Biochemist: This site on small ribosomal subunit protein bS6 mixes aromatic and aliphatic side chains with both acids and bases. How does a minibinder cover the greasy parts without stranding a charge?

The target sequence: MRNYEIAVVLHPDLEIDLAATLEKIENIITKNGGKINKKDNWGKRKLAYKINKQDWGIYVFYEVSIDGVKVNKINQTLRITEEVMRYLIVSLENIRYINKPQKKSTTKPKASKEVKETKEGDKE

The starting binder: GEEEEERERLIKRLRRMAAYLELNLPEEKDEEIKKYVKEFIKLVEKPKVSKKQIKEAIEYLKILKELYKRRGNEMMYEFVYSFLNQ

Structure prediction before any mutation:
């Protein structure tokens, strides 16, 4: 068991039923044997910078104890959780990022690795 | 002792600020703000944070506060201001 910080930025429309969304996030953690030691719900905040074209986001911070071999599954699950616009997982014992926050892609699923050809222009 | 407990509480607060800033970093376009955010994160996202490094991290937040103010980012200015005064 190692200590981690998990921070999430949730879509602002989820404020209407935030408890259900938080239960989903927390179940992702506990389903993988994680123990939630502290929860800090900052609530809905106006964003200084848009995230996923939203002007608002819901910030929640967790301090958790998770078996180190299980943390990558939590990372993979949070990455595909649509309620989560952005997240961060950091090991508190060795300060190691499990992920880096990034914009979630709006491109189509990776069903093909086709390179899309743009019209070649050798006019210059 | 009590001084060590106070330091640990401050380190936790600084790491929470670092997490918040990191979550917003992909959207930050100001190169100077990005520089100081990254340096602040680097100082506090370590296995061990010395008393000197804590003081240095606080100085970076003071710089960031002024940068946010100069850029007209009132929300980030107020957030960092509140952090520094609590």
């Amino acid at each position: 068991m190692r200590n981690y910080e998990i921070a999430v930025v949730l879509h602002p429309d989820l404020e209407i039923d935030l408890a259900a969304t938080l239960e989903k996030i927390e179940n992702i953690i506990t389903k993988n044997g994680g123990k939630i030691n502290k929860k800090d719900n900052w609530g809905k905040r106006k964003l200084a910078y848009k995230i996923n074209k939203q002007d608002w986001g819901i910030y929640v911070f967790y301090e958790v104890s998770i078996d180190g071999v299980k943390v990558n599954k939590i990372n993979q699950t949070l990455r595909i959780t649509e309620e989560v616009m952005r997240y961060l997982i950091v090991s508190l014992e060795n300060i190691r990022y499990i992920n880096k926050p990034q914009k979630k892609s709006t491109t189509k699923p990776k069903a093909s690795k086709e390179v899309k050809e743009t019209k070649e222009g050798d006019k210059e | 002792g009590e001084e060590e407990e106070e330091r640990e509480r401050l380190i936790k607060r600084l790491r929470r600020m670092a997490a918040y800033l990191e979550l917003n970093l992909p959207e930050e376009k100001d190169e100077e703000i990005k520089k100081y955010v990254k340096e602040f994160i680097k100082l506090v996202e370590k296995p061990k944070v010395s008393k000197k490094q804590i003081k240095e991290a606080i100085e970076y937040l003071k710089i960031l506060k002024e940068l946010y103010k100069r850029r007209g980012n009132e929300m980030m200015y107020e957030f960092v201001y509140s952090f520094l005064n609590q």

Structural biologist: We can explore that by substitution. The structures and binding effects here are all model predictions, not experimental findings. Each trial alters the incumbent, the best binder so far, and its substitutions are kept only if they improve on it.

Biochemist: Trial 1 is R15Q, in the binder's first helix, where the arginine only grazes target E5. What happens?

Structural biologist: The variant is far less likely to bind, by the model, and cannot be placed reliably. Losing a positive charge near an acid may matter, but so faint a contact hardly explains the drop.

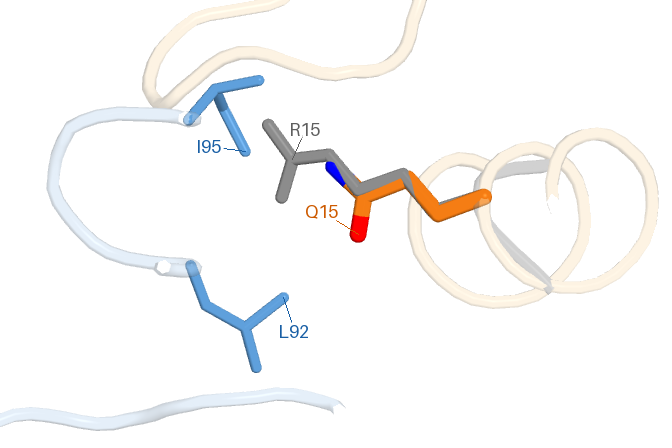
R15Q overlaid on the incumbent's pose, with the old side chain gray, the new one orange, and target L92 and I95 blue. These views use one predicted model apiece and draw its polar contacts as dashes; some don't hold up in repeat predictions, and the text doesn't count them.

Biochemist: What about A19S+P26V? Binder A19 rests against target F61, and P26 against target R86 and P101.

Structural biologist: Predicted binding becomes much less likely, with no dependable pose. Serine may bring an unsatisfied hydroxyl to a nonpolar contact, or valine may fit worse than the proline ring; the pair leaves this open.

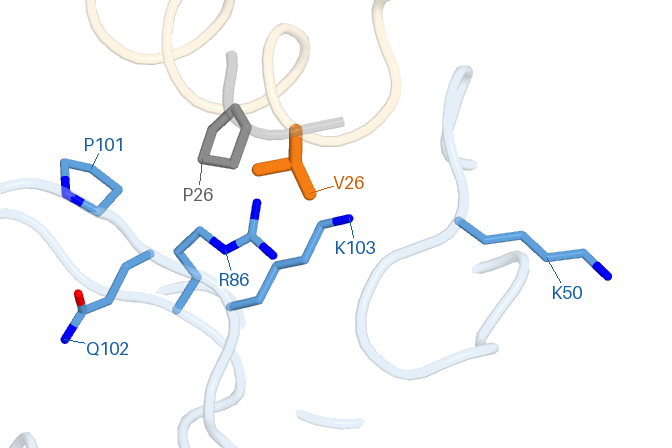
P26V overlaid on the incumbent's pose, near target R86, P101 and Q102.

Biochemist: Binder E27 lies against target Y49 and K103 and forms salt bridges with R86 and K103. How does E27R fare?

Structural biologist: By the model, it is far less likely to bind. No trustworthy complex emerges, plausibly because charge reversal turns attraction to those basic residues into repulsion.

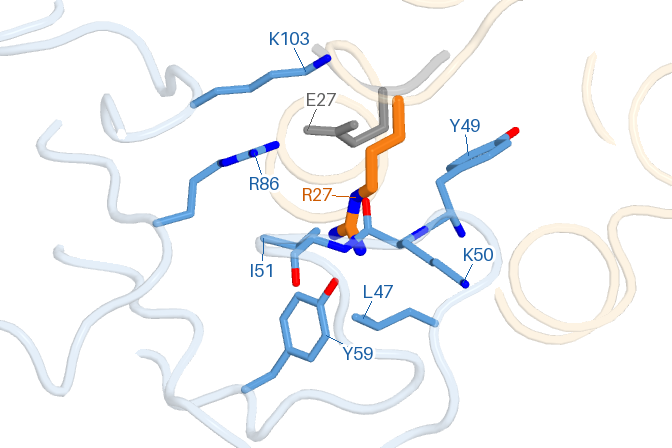
E27R superposed on the incumbent's pose, beside target Y49, R86 and K103.

Biochemist: Trial 4 is L23I. The leucine nestles among target V9, Y59, R86, Y87, L88 and P101, with a backbone hydrogen bond to R86.

Structural biologist: The model makes binding much less likely and leaves the placement uncertain. Isoleucine is just as greasy but branches nearer the backbone, so shape probably matters here.

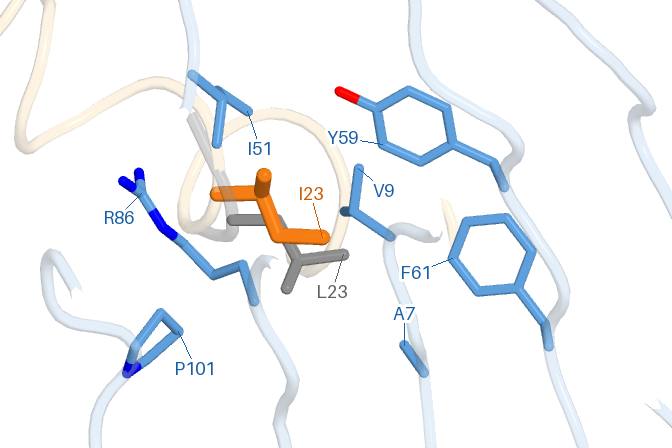
L23I overlaid on the incumbent's pose, among target V9, Y59 and R86.

Biochemist: And E27F+E28M? Binder E27 pairs with target R86 and K103, while E28, in the following loop, touches and hydrogen-bonds to target Y49.

Structural biologist: That design is far less likely to bind, the model says, and has no credible pose. Nonpolar replacements presumably forfeit the polar pairings, though neither substitution is isolated.

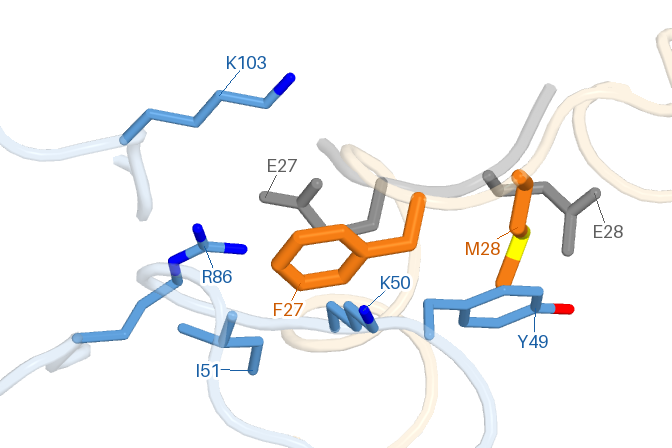
E27F+E28M on the incumbent's pose, with target Y49, R86 and K103.

Biochemist: L23K puts lysine where leucine meets target V9, Y59 and L88. What follows?

Structural biologist: A large fall in the predicted likelihood of binding. The new contacts are unresolved, but burying a charge among nonpolar groups, close to target R86, is probably costly.

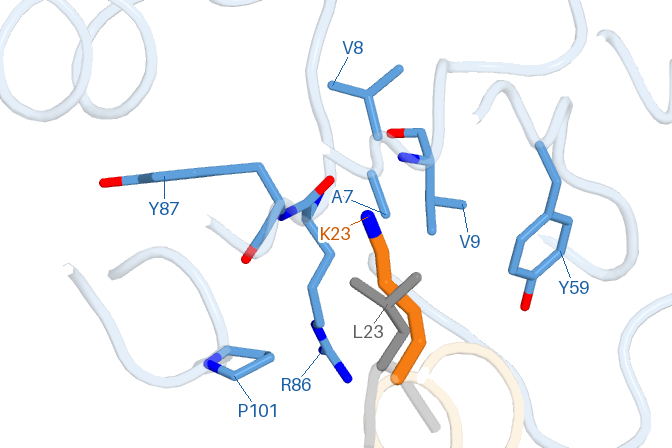
L23K superposed on the incumbent's pose, among target V9, Y59 and R86.

Biochemist: Trial 7 is A19F, replacing the methyl that touches target F61 with an aromatic side chain.

Structural biologist: It is much less likely to bind, by the model, with no convincing arrangement. I suspect the helix lies too close to the target's sheet to accommodate a ring.

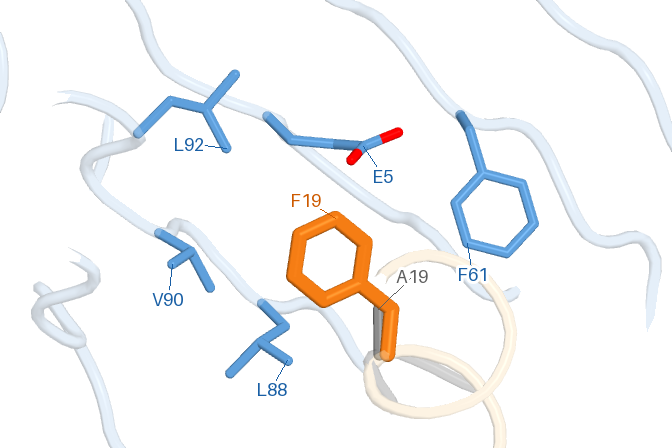
A19F with target F61, L88 and V90.

Biochemist: What does E27V do, at the glutamate bridging to target R86 and K103?

Structural biologist: Binding is far less likely in the prediction, and the pose is unsettled. Since a neutral residue fails as arginine does, losing the carboxylate may be enough, although valine also suits helices poorly.

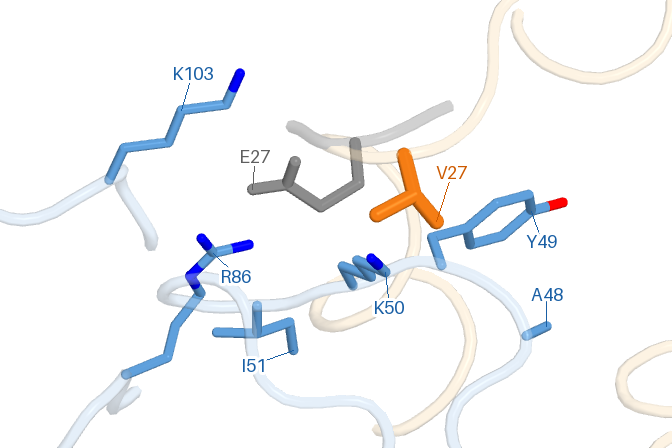
E27V overlaid on the incumbent's pose, near target Y49, R86 and K103.

Biochemist: Now A19L+L23F, changing the alanine against target F61 and the leucine against target V9 and L88.

Structural biologist: The model finds this pair much less likely to bind and offers no reliable geometry. Both side chains grow, so crowding at either position is plausible.

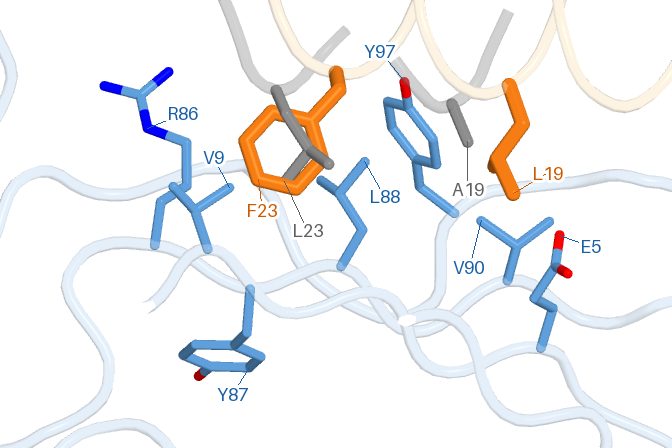
A19L+L23F with target V9, R86, Y87 and L88.

Biochemist: How about L23Q, at the leucine surrounded by target V9, Y59 and Y87?

Structural biologist: Far less likely to bind, by the model, with contacts undetermined. An amide is probably expensive to strip of water here. Together with isoleucine and lysine, it suggests a need for both leucine's shape and its hydrophobicity.

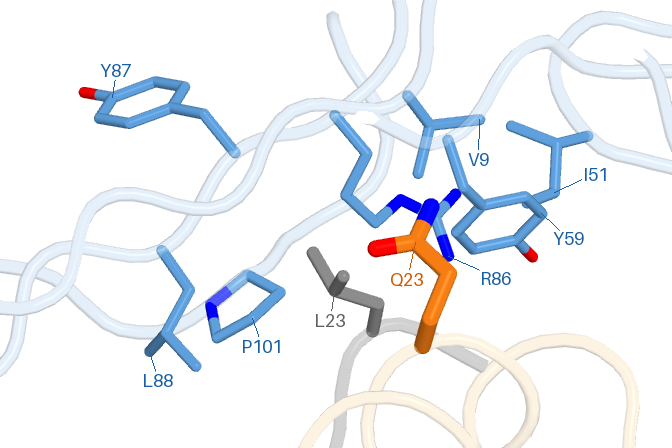
L23Q on the incumbent's pose, among target V9, Y59 and L88.

Biochemist: Trial 11 is R16H. This first-helix arginine forms salt bridges with target E5, D40 and E63 and leans on W42 and F61.

Structural biologist: The computed likelihood of binding drops sharply, and no firm pose remains. Histidine is shorter and mostly neutral, so it probably cannot satisfy that acidic cluster.

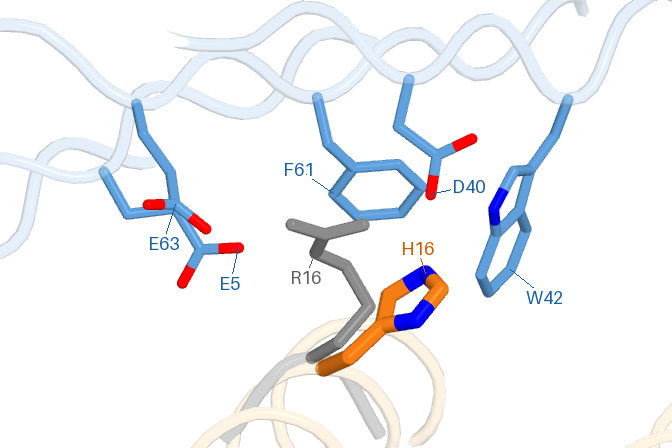
R16H overlaid on the incumbent's pose, facing target E5, D40 and E63.

Biochemist: And L23I+E27D, at the leucine touching target V9 and the glutamate paired with target R86 and K103?

Structural biologist: By the model, binding is much less likely, without a secure placement. L23I alone already does that, so we cannot tell whether the shorter acid is tolerated.

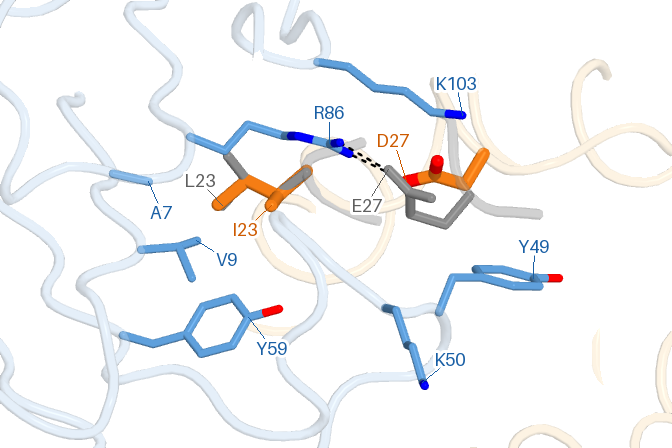
L23I+E27D with target V9, Y59, R86 and K103.

Biochemist: R16T+E45K changes the arginine facing target E5, D40 and E63, plus a second-helix glutamate resting on target I95.

Structural biologist: This variant is predicted to be far less likely to bind, and its position is uncertain. Lost arginine salt bridges would fit the R16H result, but the lysine may contribute.

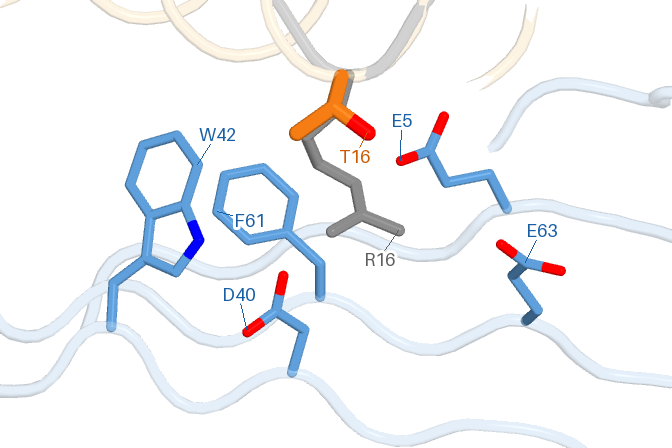
R16T superposed on the incumbent's pose, near target E5, D40 and E63.

Biochemist: What of P26H+E45D? The proline touches target R86 and P101, the glutamate target I95.

Structural biologist: They leave the design much less likely to bind, by the model, with no clear docking. Histidine might crowd the proline's niche, or aspartate might lack reach.

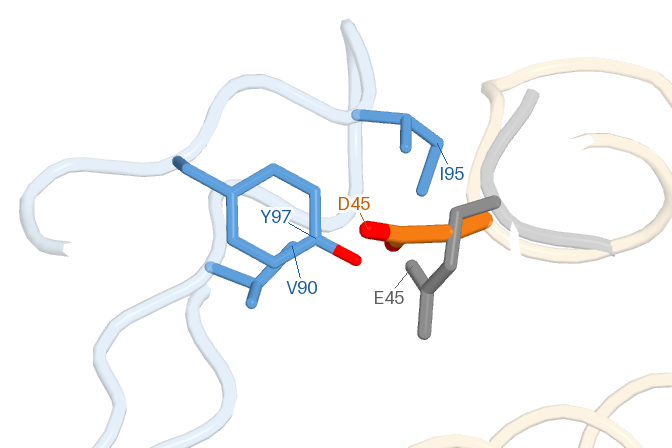
E45D overlaid on the incumbent's pose, beside target V90, I95 and Y97.

Biochemist: Trial 15 is P26L+K46A: that same proline against target R86 and P101, and a loop lysine just brushing target I95.

Structural biologist: Modelled binding is far less likely and no pose is convincing, so the starting design remains the incumbent. Every replacement of binder P26 has lost, suggesting its compact ring matters, but each comes with another substitution.

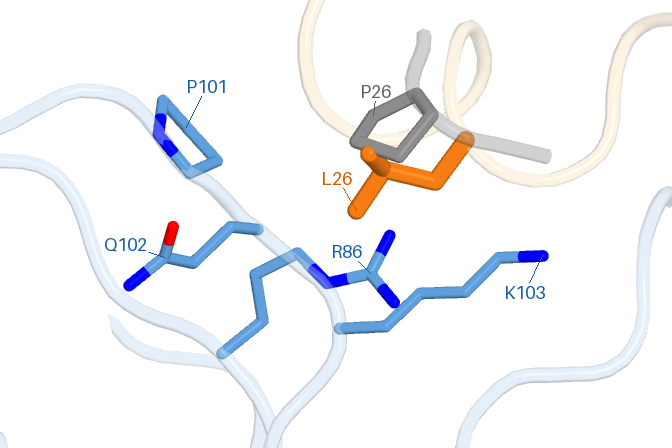
P26L on the incumbent's pose, near target R86, P101 and Q102.

Biochemist: What about M75P, in the binder's fourth helix? The methionine lies against target K46 and L47.

Structural biologist: It is more likely to bind, by the model, and becomes the incumbent. Proline touches target K46 and A48, while binder R15 gains contact with target I95, and binder E45 with target Y97. Binder R16 loses its bridge to target E63, and binder E22 and N73 lose hydrogen bonds to target Y97 and Y49, respectively. Proline may stiffen the local backbone and reseat the binder, though these mixed changes do not establish why it helps.

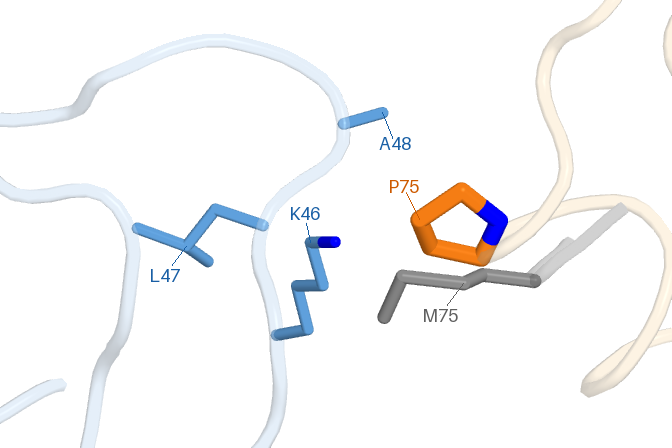
M75P with target K46, L47 and A48.

Biochemist: Trial 17 is F79P, in the same helix, where phenylalanine contacts target W42 and R45.

Structural biologist: The model makes binding more likely, so F79P joins M75P in the incumbent. Proline only skims target R45. Binder R16 regains its bridge to target E63 and presses against D40, but nears the like-charged target K38. Binder K12 moves away from K38 and loses its own bridge to E63, and binder E22 loses contact with target L88. Any benefit seems indirect, as proline's own contacts do not explain it.

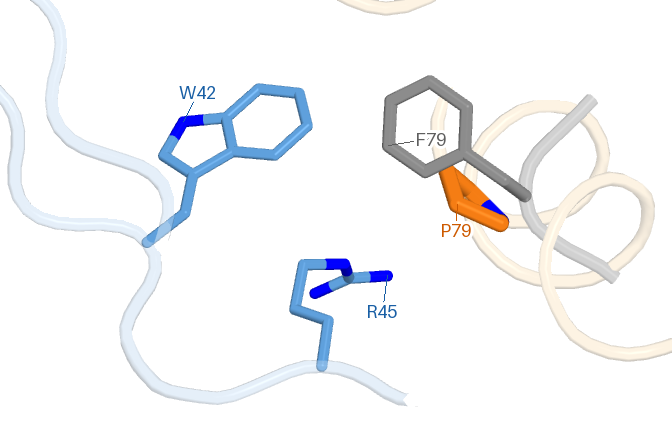
F79P with target W42 and R45.

Biochemist: And E45H+N73L? Binder E45 rests on target I95, while N73, in the fourth helix, scarcely reaches target A48 and Y49.

Structural biologist: Together they are more likely to bind, by the model, and both are kept. Histidine lies against target I95 and Y97 and hydrogen-bonds to Y97; leucine stays as peripheral as asparagine. Binder M76 gains contact with target A48, binder P47 leaves target N94, and binder K12 replaces R16 near target K38. A ring that can both pack and hydrogen-bond plausibly suits the tyrosine, but neither substitution can be credited alone.

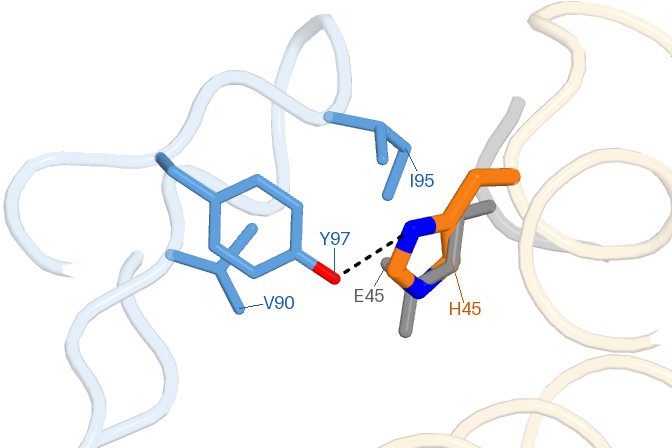
E45H with target V90, I95 and Y97.

Biochemist: Which design is best overall?

Structural biologist: M75P+F79P+E45H+N73L, which has a confidently predicted interface and is far more likely to bind than the start, by the model.

Its sequence: GEEEEERERLIKRLRRMAAYLELNLPEEKDEEIKKYVKEFIKLVHKPKVSKKQIKEAIEYLKILKELYKRRGLEPMYEPVYSFLNQ

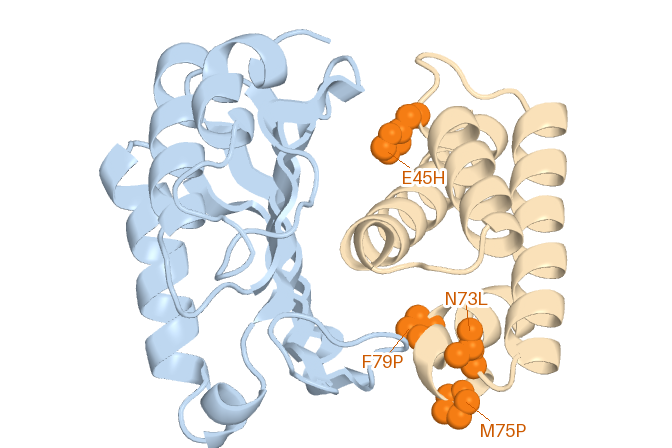
The whole final complex, target pale blue and binder pale orange, with side chains that differ from the start as orange spheres.

Biochemist: So what does this target want from a binder?

Structural biologist: The predictions favor an interface carried by the first helix. They favor arginine at 16 for target E5, D40 and E63, small alanine at 19 against target F61, leucine at 23 among target V9, Y59 and L88, and glutamate at 27 for target R86. Binder R15 is worth keeping, for unclear reasons, and probably P26 too. Around that core, they favor prolines at 75 and 79 and, as a pair, leucine at 73 with histidine at 45 beside target Y97. They disfavor shorter, uncharged residues at 16, bulk at 19, polarity or altered branching at 23, and removing the acid at 27.